# An antibody Fv against a bacterial restriction endonuclease

The N-terminal methionine of the target, a bacterial restriction endonuclease, sat between the heavy chain (HC) and light chain (LC) of the starting antibody. Nothing here was made or assayed: all structures and binding outcomes were computed.

Target sequence: MLRIDTVLTNQELMDVFKCGNAGGMRRSKKTNSLVLIFDHTKHLYDDVWKGDTLHYTGMGAEGEQQLDFQQNKTLVESRTNGVKVHLFEVFEPKKYSYIGEVYLADEPYQEKQKDKNGLLRNVWIFPLKRK

Starting design: VH: QVQLQQSGAELARPGASVKLSCKASGYTFTIYDTNWVKQRTGQGLEWIGEIIPVINLAYYNEKFKGKATLTADKSSSTAYMQLSSLTSEDSAVYFCTRSSEKGVNSGNYFAYWGQGTLVTVSA VL: QAVVTQESALTTSPGETVTLTCRSSTGAVTDYNYANWVQEKPDHLFTGLIGGASNRVPGVPARFSGSLIGDKAALTITGAQTEDEAIYFCALLIGSDLVFGGGTKLTVL

Structure prediction before any mutation:
């Protein structure tokens, strides 16, 4: 069982969770888990801790995000689908710090953020708390 | 069936080291974590540490840091514990245990147990 | 140093319901302590019963259940049997450490 503040490389994270090597939302059916990455070294997303709640931006780098798309759907249904959600934060390149398990603490909501091309679009924000 | 076959009894002198093994069978070694537990005769249990075999990452009870070293060999499906600088306080039965299934952080640390290895440290 | 406390001994009879408890010196036991219950029978025969407070290990009889009651973890044996006479240990994750209780000797008469 991973302990809070354990630091992994990307390869170690993949080996533990049996997930893919990229993206901020990585599903693994083999471990029945969803891995979320909050990368502070990148400027593409406005993920932020507000008190004890992480406001996490969903998948979709271009155009309007959809709540029922891929891992957005996994996360919105995580209250009932049995998938465990694990959060890592990256404060330095290539270092993934384990924050722990998180849960969807409130209903997802929409806000405007720039896409990868700099165009404003609606994104889905997932309010997450530590378990 | 899940089995954890531990190495045979060890007789050692003070100041020596021993390396205990725990060979896994009946499951995929790299998807489960292995814990090590100490029991002195007529005493309770002490958790020594946990190894995550797929990345060879170990966590230790503070009491056993510097005493125990946990490793895993994925190719032989075997977990190891080395005990160093032995004293009479290290005389005990040592168990390896496996977590239950269901992936990472299942919260079930002590589901399946090896038969134990007796370590005796005598002058 | 965190201390995990269990009853030293309990006595029950076949068919009775008995509850063993597990307390932490650091505060209330929660789901984040991932309480584990382990049975020891003679000659160092250890069997895992419960993990994550309530998740039964596959193959463990349904009469064994785990829960959180008040500030403690609990192991309940509903309809105790003579073969349930054993020592029962709990373990809690406290910080990064798994901490065992002293064990409860359960006698079934």
């Amino acid at each position: 069982m991973l302990r809070i503040d354990t630091v992994l490389t990307n390869q170690e994270l993949m080996d533990v969770f049996k997930c893919g090597n990229a993206g901020g939302m990585r599903r693994s059916k083999k471990t029945n888990s969803l891995v979320l990455i909050f990368d502070h070294t990148k400027h593409l997303y406005d993920d932020v801790w507000k008190g004890d709640t992480l406001h996490y931006t969903g998948m979709g780098a271009e155009g309007e995000q959809q709540l029922d798309f891929q891992q957005n759907k996994t996360l919105v249904e995580s209250r009932t689908n049995g998938v465990k959600v694990h959060l890592f934060e990256v404060f330095e390149p290539k270092k993934y710090s384990y924050i722990g398990e998180v849960y969807l603490a409130d209903e997802p909501y929409q806000e405007k953020q720039k896409d990868k091309n700099g165009l404003l679009r609606n994104v889905w924000i997932f309010p997450l708390k530590r378990k | 069936q899940v089995q954890l076959q531990q190495s045979g009894a060890e007789l050692a002198r003070p100041g020596a080291s021993v390396k205990l093994s725990c060979k896994a069978s009946g499951y995929t070694f790299t998807i489960y974590d292995t814990n090590w537990v100490k029991q002195r005769t007529g005493q309770g249990l002490e958790w020594i540490g946990e190894i995550i075999p797929v990345i060879n990452l170990a966590y230790y009870n503070e009491k056993f840091k510097g005493k125990a070293t946990l490793t895993a060999d994925k190719s032989s499906s075997t977990a190891y514990m080395q005990l160093s600088s032995l004293t009479s306080e290290d005389s005990a039965v040592y168990f390896c245990t496996r977590s239950s299934e269901k992936g990472v952080n299942s919260g079930n640390y002590f589901a399946y147990w090896g038969q134990g290895t007796l370590v005796t440290v005598s002058a | 140093q965190a201390v995990v406390t269990q009853e030293s001994a309990l006595t029950t009879s076949p068919g009775e319901t008995v509850t063993l408890t597990c307390r932490s010196s650091t505060g209330a036991v929660t789901d984040y302590n991932y309480a584990n219950w382990v049975q020891e029978k003679p000659d160092h025969l250890f069997t895992g019963l419960i993990g994550g407070a309530s998740n039964r290990v596959p193959g463990v009889p349904a009469r064994f259940s785990g829960s959180l009651i008040g500030d403690k973890a609990a192991l309940t044996i509903t309809g105790a049997q003579t073969e349930d006479e054993a020592i029962y240990f709990c373990a809690l994750l406290i910080g990064s450490d798994l901490v065992f209780g002293g064990g409860t000797k359960l006698t079934v008469l």

Numbering is sequential along each chain, and residues without an HC or LC label belong to the target. At the start, HC D33 and HC E50 hydrogen-bonded to the M1 backbone, and HC E50 formed a salt bridge with R3.

## CDR-H1, CDR-L3 and CDR-H3

If tested, HC I31Y with LC L98D would be expected to fall far behind the starting design. HC I31 in CDR-H1 had grazed K18, and LC L98 in CDR-L3 had grazed R3. The mutant could not be placed reliably on the target, so neither the added ring nor the new charge could be singled out. The starting sequence remained the working design.

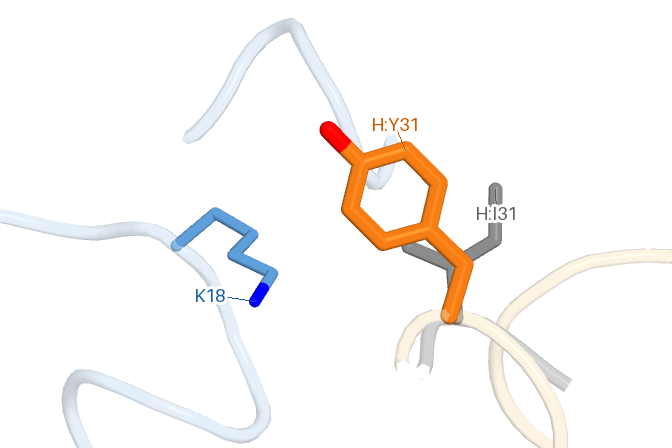
HC I31Y near target K18, overlaid on the earlier pose, with the old side chain gray, the new one orange and target residues blue. Dashes in these pictures mark polar contacts in a single prediction; the discussion ignores those that don't recur across predictions.

As modelled, HC G103K was a non-event for binding. This CDR-H3 glycine had made no consistent contact, and lysine only brushed T31 and N32, while HC I52 lost its packing against L2. The substitution was not kept.

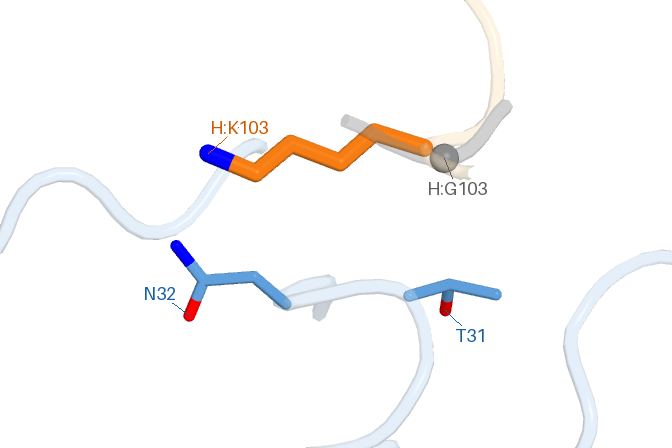
HC G103K with target T31 and N32.

Taken alone, the HC N105H mutant was predicted to bind about as tightly as the working design. The CDR-H3 asparagine had rested against M1 and H86, with hydrogen bonds to Y98, the L2 backbone and, through its own backbone, K84. Histidine simply packed against K84 and H86, suggesting that those bonds brought little net benefit. Asparagine stayed.

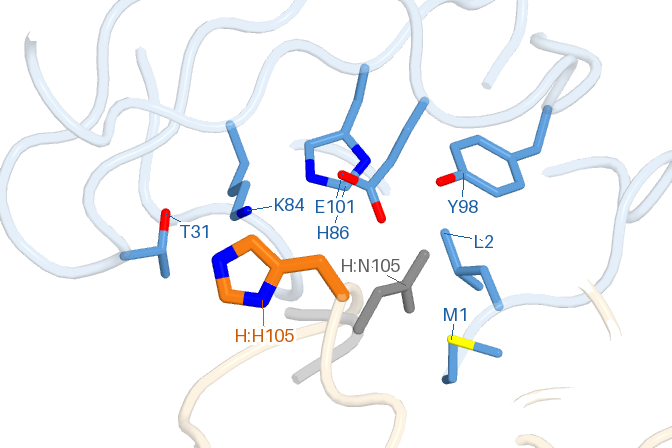
HC N105H with target M1, L2, K84, H86 and Y98.

## The target's helix and C-terminal end

The HC I55G mutant's affinity was estimated to be far below that of the working design. The CDR-H2 isoleucine had lain against E12 and V16 on a target helix, and with glycine no dependable binding arrangement emerged. Removing the side chain probably took away nonpolar packing and may have loosened the loop. The mutant was dropped.

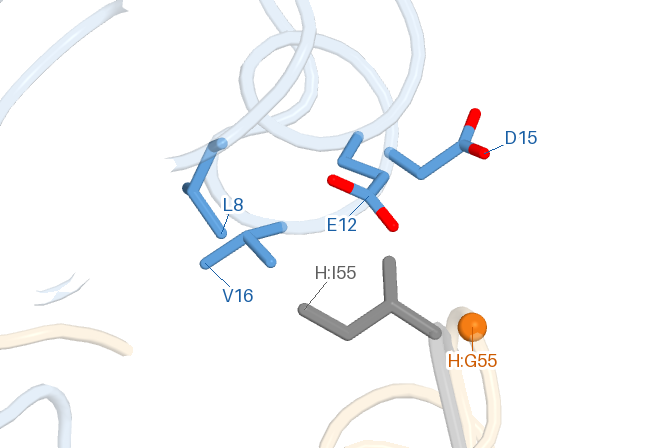
HC I55G overlaid on the earlier pose, with target L8, E12, D15 and V16.

Owing to LC Y32R, the complex was predicted to strengthen, and this mutant became the working design. In CDR-L1, tyrosine and arginine both packed against K131 and hydrogen-bonded to its backbone, so the contacts did not explain the gain. Arginine may have suited the terminal carboxylate of K131, although that charge would be absent if the natural chain continues.

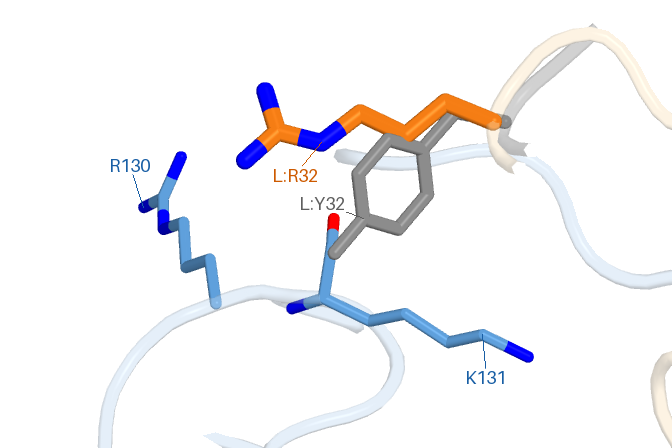
LC Y32R with target R130 and K131.

In a test, HC V104F with HC N105T would be expected to come out level with the working design. In CDR-H3, valine had contacted L2, V16, F17 and H86, whereas phenylalanine met V16 and T31. Threonine gave up the asparagine's contacts with M1, L2, H86 and Y98. The larger ring may have offset these losses, or they may have mattered little. Neither substitution was kept.

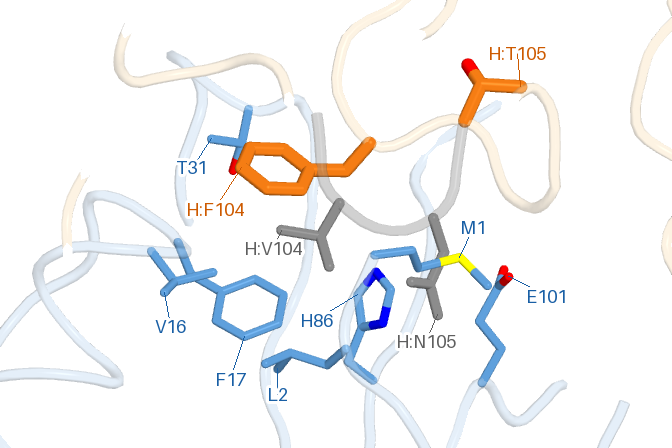
HC V104F and HC N105T with target M1, L2, V16, F17, T31 and H86.

## The target's N-terminal segment

By the predictions, HC Y59S was a large loss for binding. The CDR-H2 tyrosine had covered L2 and R3 while hydrogen-bonding to T6 and the R3 backbone. Serine still touched and hydrogen-bonded to R3, but was presumably too short to span the segment. Elsewhere, HC V104 lost H86 and LC Y34 lost M1, and new contacts from HC E50 to M1 and HC S106 to K84 did not compensate. Tyrosine stayed.

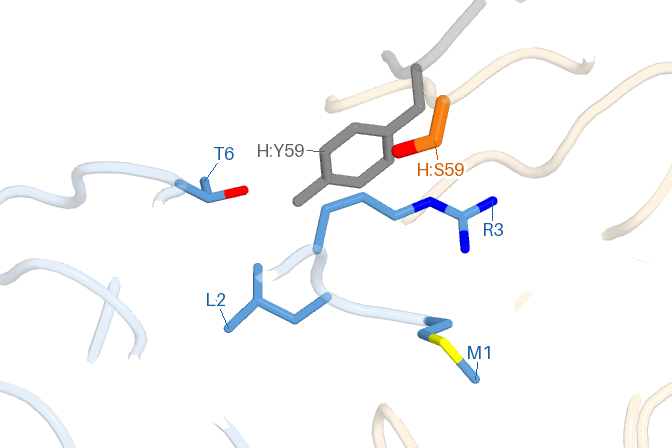
HC Y59S with target M1, L2, R3 and T6.

On its own, HC Y109F was predicted to give tighter binding than the working design, and it was carried forward. Both rings packed against M1 from CDR-H3, so the contacts offered no direct explanation. Removing the hydroxyl plausibly made a better nonpolar neighbor for methionine, with less cost for shedding water.

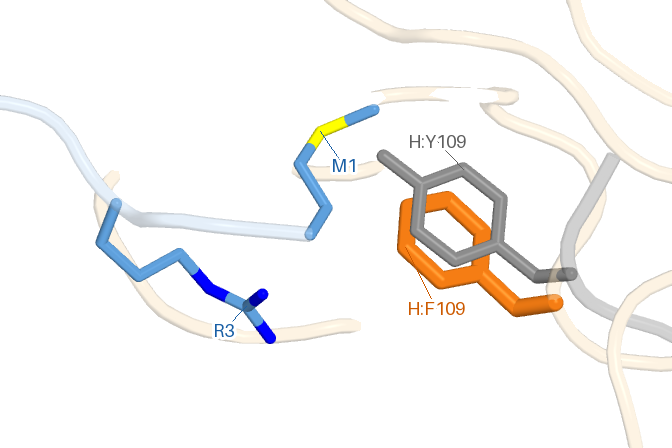
HC Y109F with target M1 and R3.

## The rim and the surroundings of M1

With HC I31D and LC A53T together, the modelled complex strengthened, and both entered the working design. Aspartate, like isoleucine, only skimmed K18. LC position 53, in CDR-L2, made no stable contact before or after, and HC V104 lost its contact with H86. An acid near K18 might have helped electrostatically, but no salt bridge appeared, and neither substitution could be credited alone.

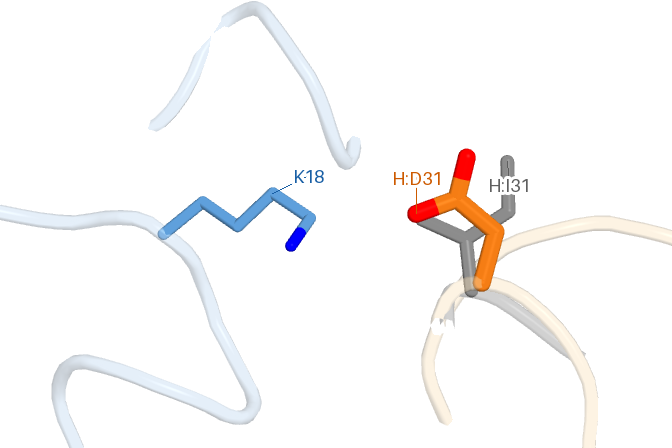
HC I31D with target K18.

If assayed, HC G103D with LC Y34F would be expected to match the working design. Aspartate lightly touched T31 and K84, where glycine had had no regular partner. In CDR-L1, phenylalanine preserved the tyrosine's packing against M1. The initial hydrogen bond from LC Y34 to E101 was already absent, which may have made the hydroxyl dispensable. The pair was not adopted.

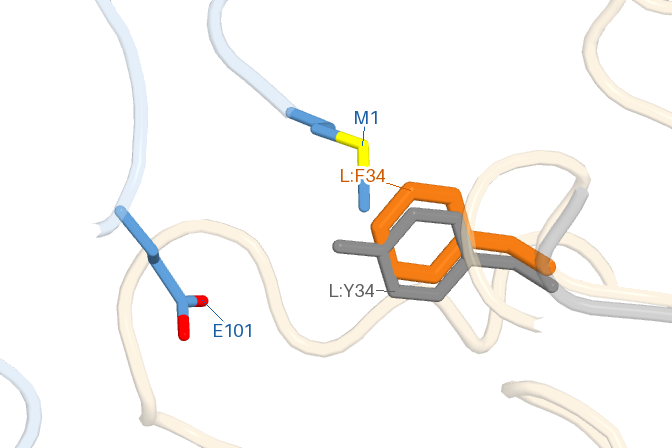
LC Y34F with target M1 and E101.

As computed, HC N105G made little difference to binding. The asparagine, by then packed against M1 and H86 and hydrogen-bonded to Y98 and E101, gave way to a glycine that scarcely reached M1 and K84. HC V104 regained H86. Together with the histidine and threonine mutants, this suggested that a well-connected side chain could still be replaceable. The working design was unchanged.

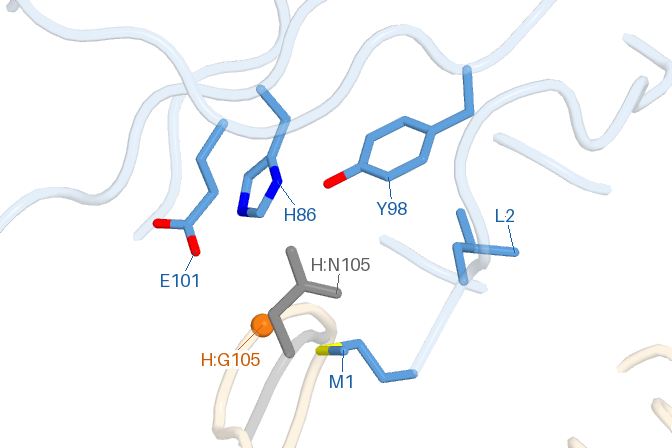
HC N105G with target M1, L2, H86, Y98 and E101.

## R3 and the flanking binder loops

Taken as a pair, HC K102P and LC S96Y were predicted to bind less tightly than the working design and were discarded. In CDR-L3, tyrosine kept the serine's packing and backbone hydrogen bond to R3. In CDR-H3, proline grazed K30, where lysine had made no lasting contact. HC D31 gained a salt bridge with K30, but HC E50 lost its bridge with R3, and HC V104 traded V16 for H86. A bulkier neighbor for R3 or a stiffer CDR-H3 could each have been responsible.

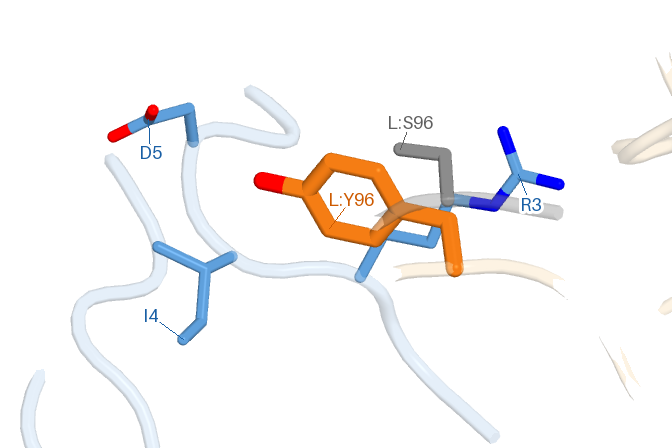
LC S96Y with target R3, I4 and D5.

The HC N108F mutant's affinity was estimated to be close to that of the working design. Neither side chain engaged the target steadily from this CDR-H3 position, so the ring apparently had nothing to grip. HC V104 picked up H86, but the mutant was not retained.

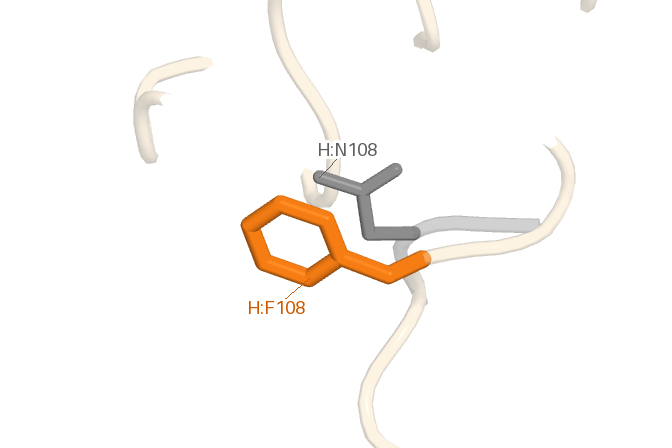
HC N108F, with no target residue near enough to draw.

With HC A58T, the complex was predicted to hold as before. Although next to HC Y59 in CDR-H2, neither alanine nor threonine made a persistent target contact. HC V104 again reached H86 without evident benefit, and alanine stayed.

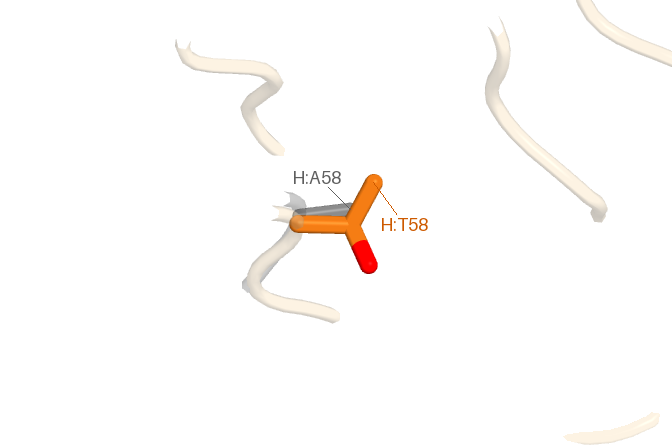
HC A58T, with no target residue within drawing range.

## The whole interface

The best design combined HC I31D, HC Y109F, LC Y32R and LC A53T. It was predicted to bind far better than the start, with a confidently modelled interface.

Final design: VH: QVQLQQSGAELARPGASVKLSCKASGYTFTDYDTNWVKQRTGQGLEWIGEIIPVINLAYYNEKFKGKATLTADKSSSTAYMQLSSLTSEDSAVYFCTRSSEKGVNSGNFFAYWGQGTLVTVSA VL: QAVVTQESALTTSPGETVTLTCRSSTGAVTDRNYANWVQEKPDHLFTGLIGGTSNRVPGVPARFSGSLIGDKAALTITGAQTEDEAIYFCALLIGSDLVFGGGTKLTVL

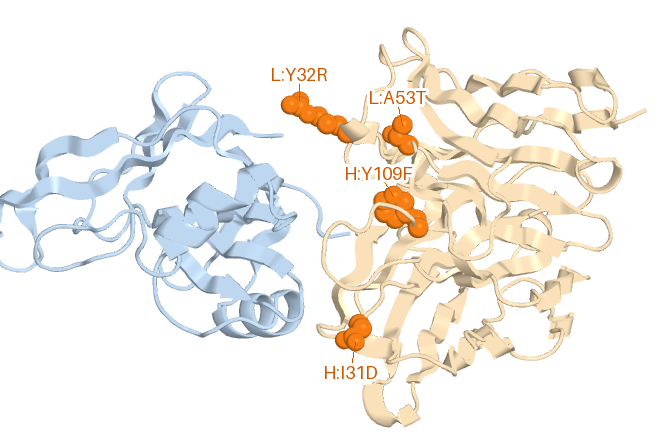
The final complex, with the target pale blue, the binder pale orange and side chains that differ from the start as orange spheres.

The predictions favored a binder that held both the target's N-terminal segment and its nearby helix. The clearest supports were a tyrosine at HC 59 spanning L2, R3 and T6, and a substantial nonpolar side chain at HC 55 against E12 and V16. Phenylalanine was preferred to tyrosine at HC 109 beside M1, and arginine to tyrosine at LC 32 beside K131. HC D31 and LC T53 were favored together but never separated. The acids HC D33 and HC E50 held the N-terminal segment, though neither was varied.

HC positions 58, 103, 105 and 108 tolerated the substitutions tried without predicted gain. The predictions argued against cutting HC 55 or HC 59 down to a small residue, and against the pairs HC I31Y with LC L98D and HC K102P with LC S96Y, both of which altered a neighbor of R3.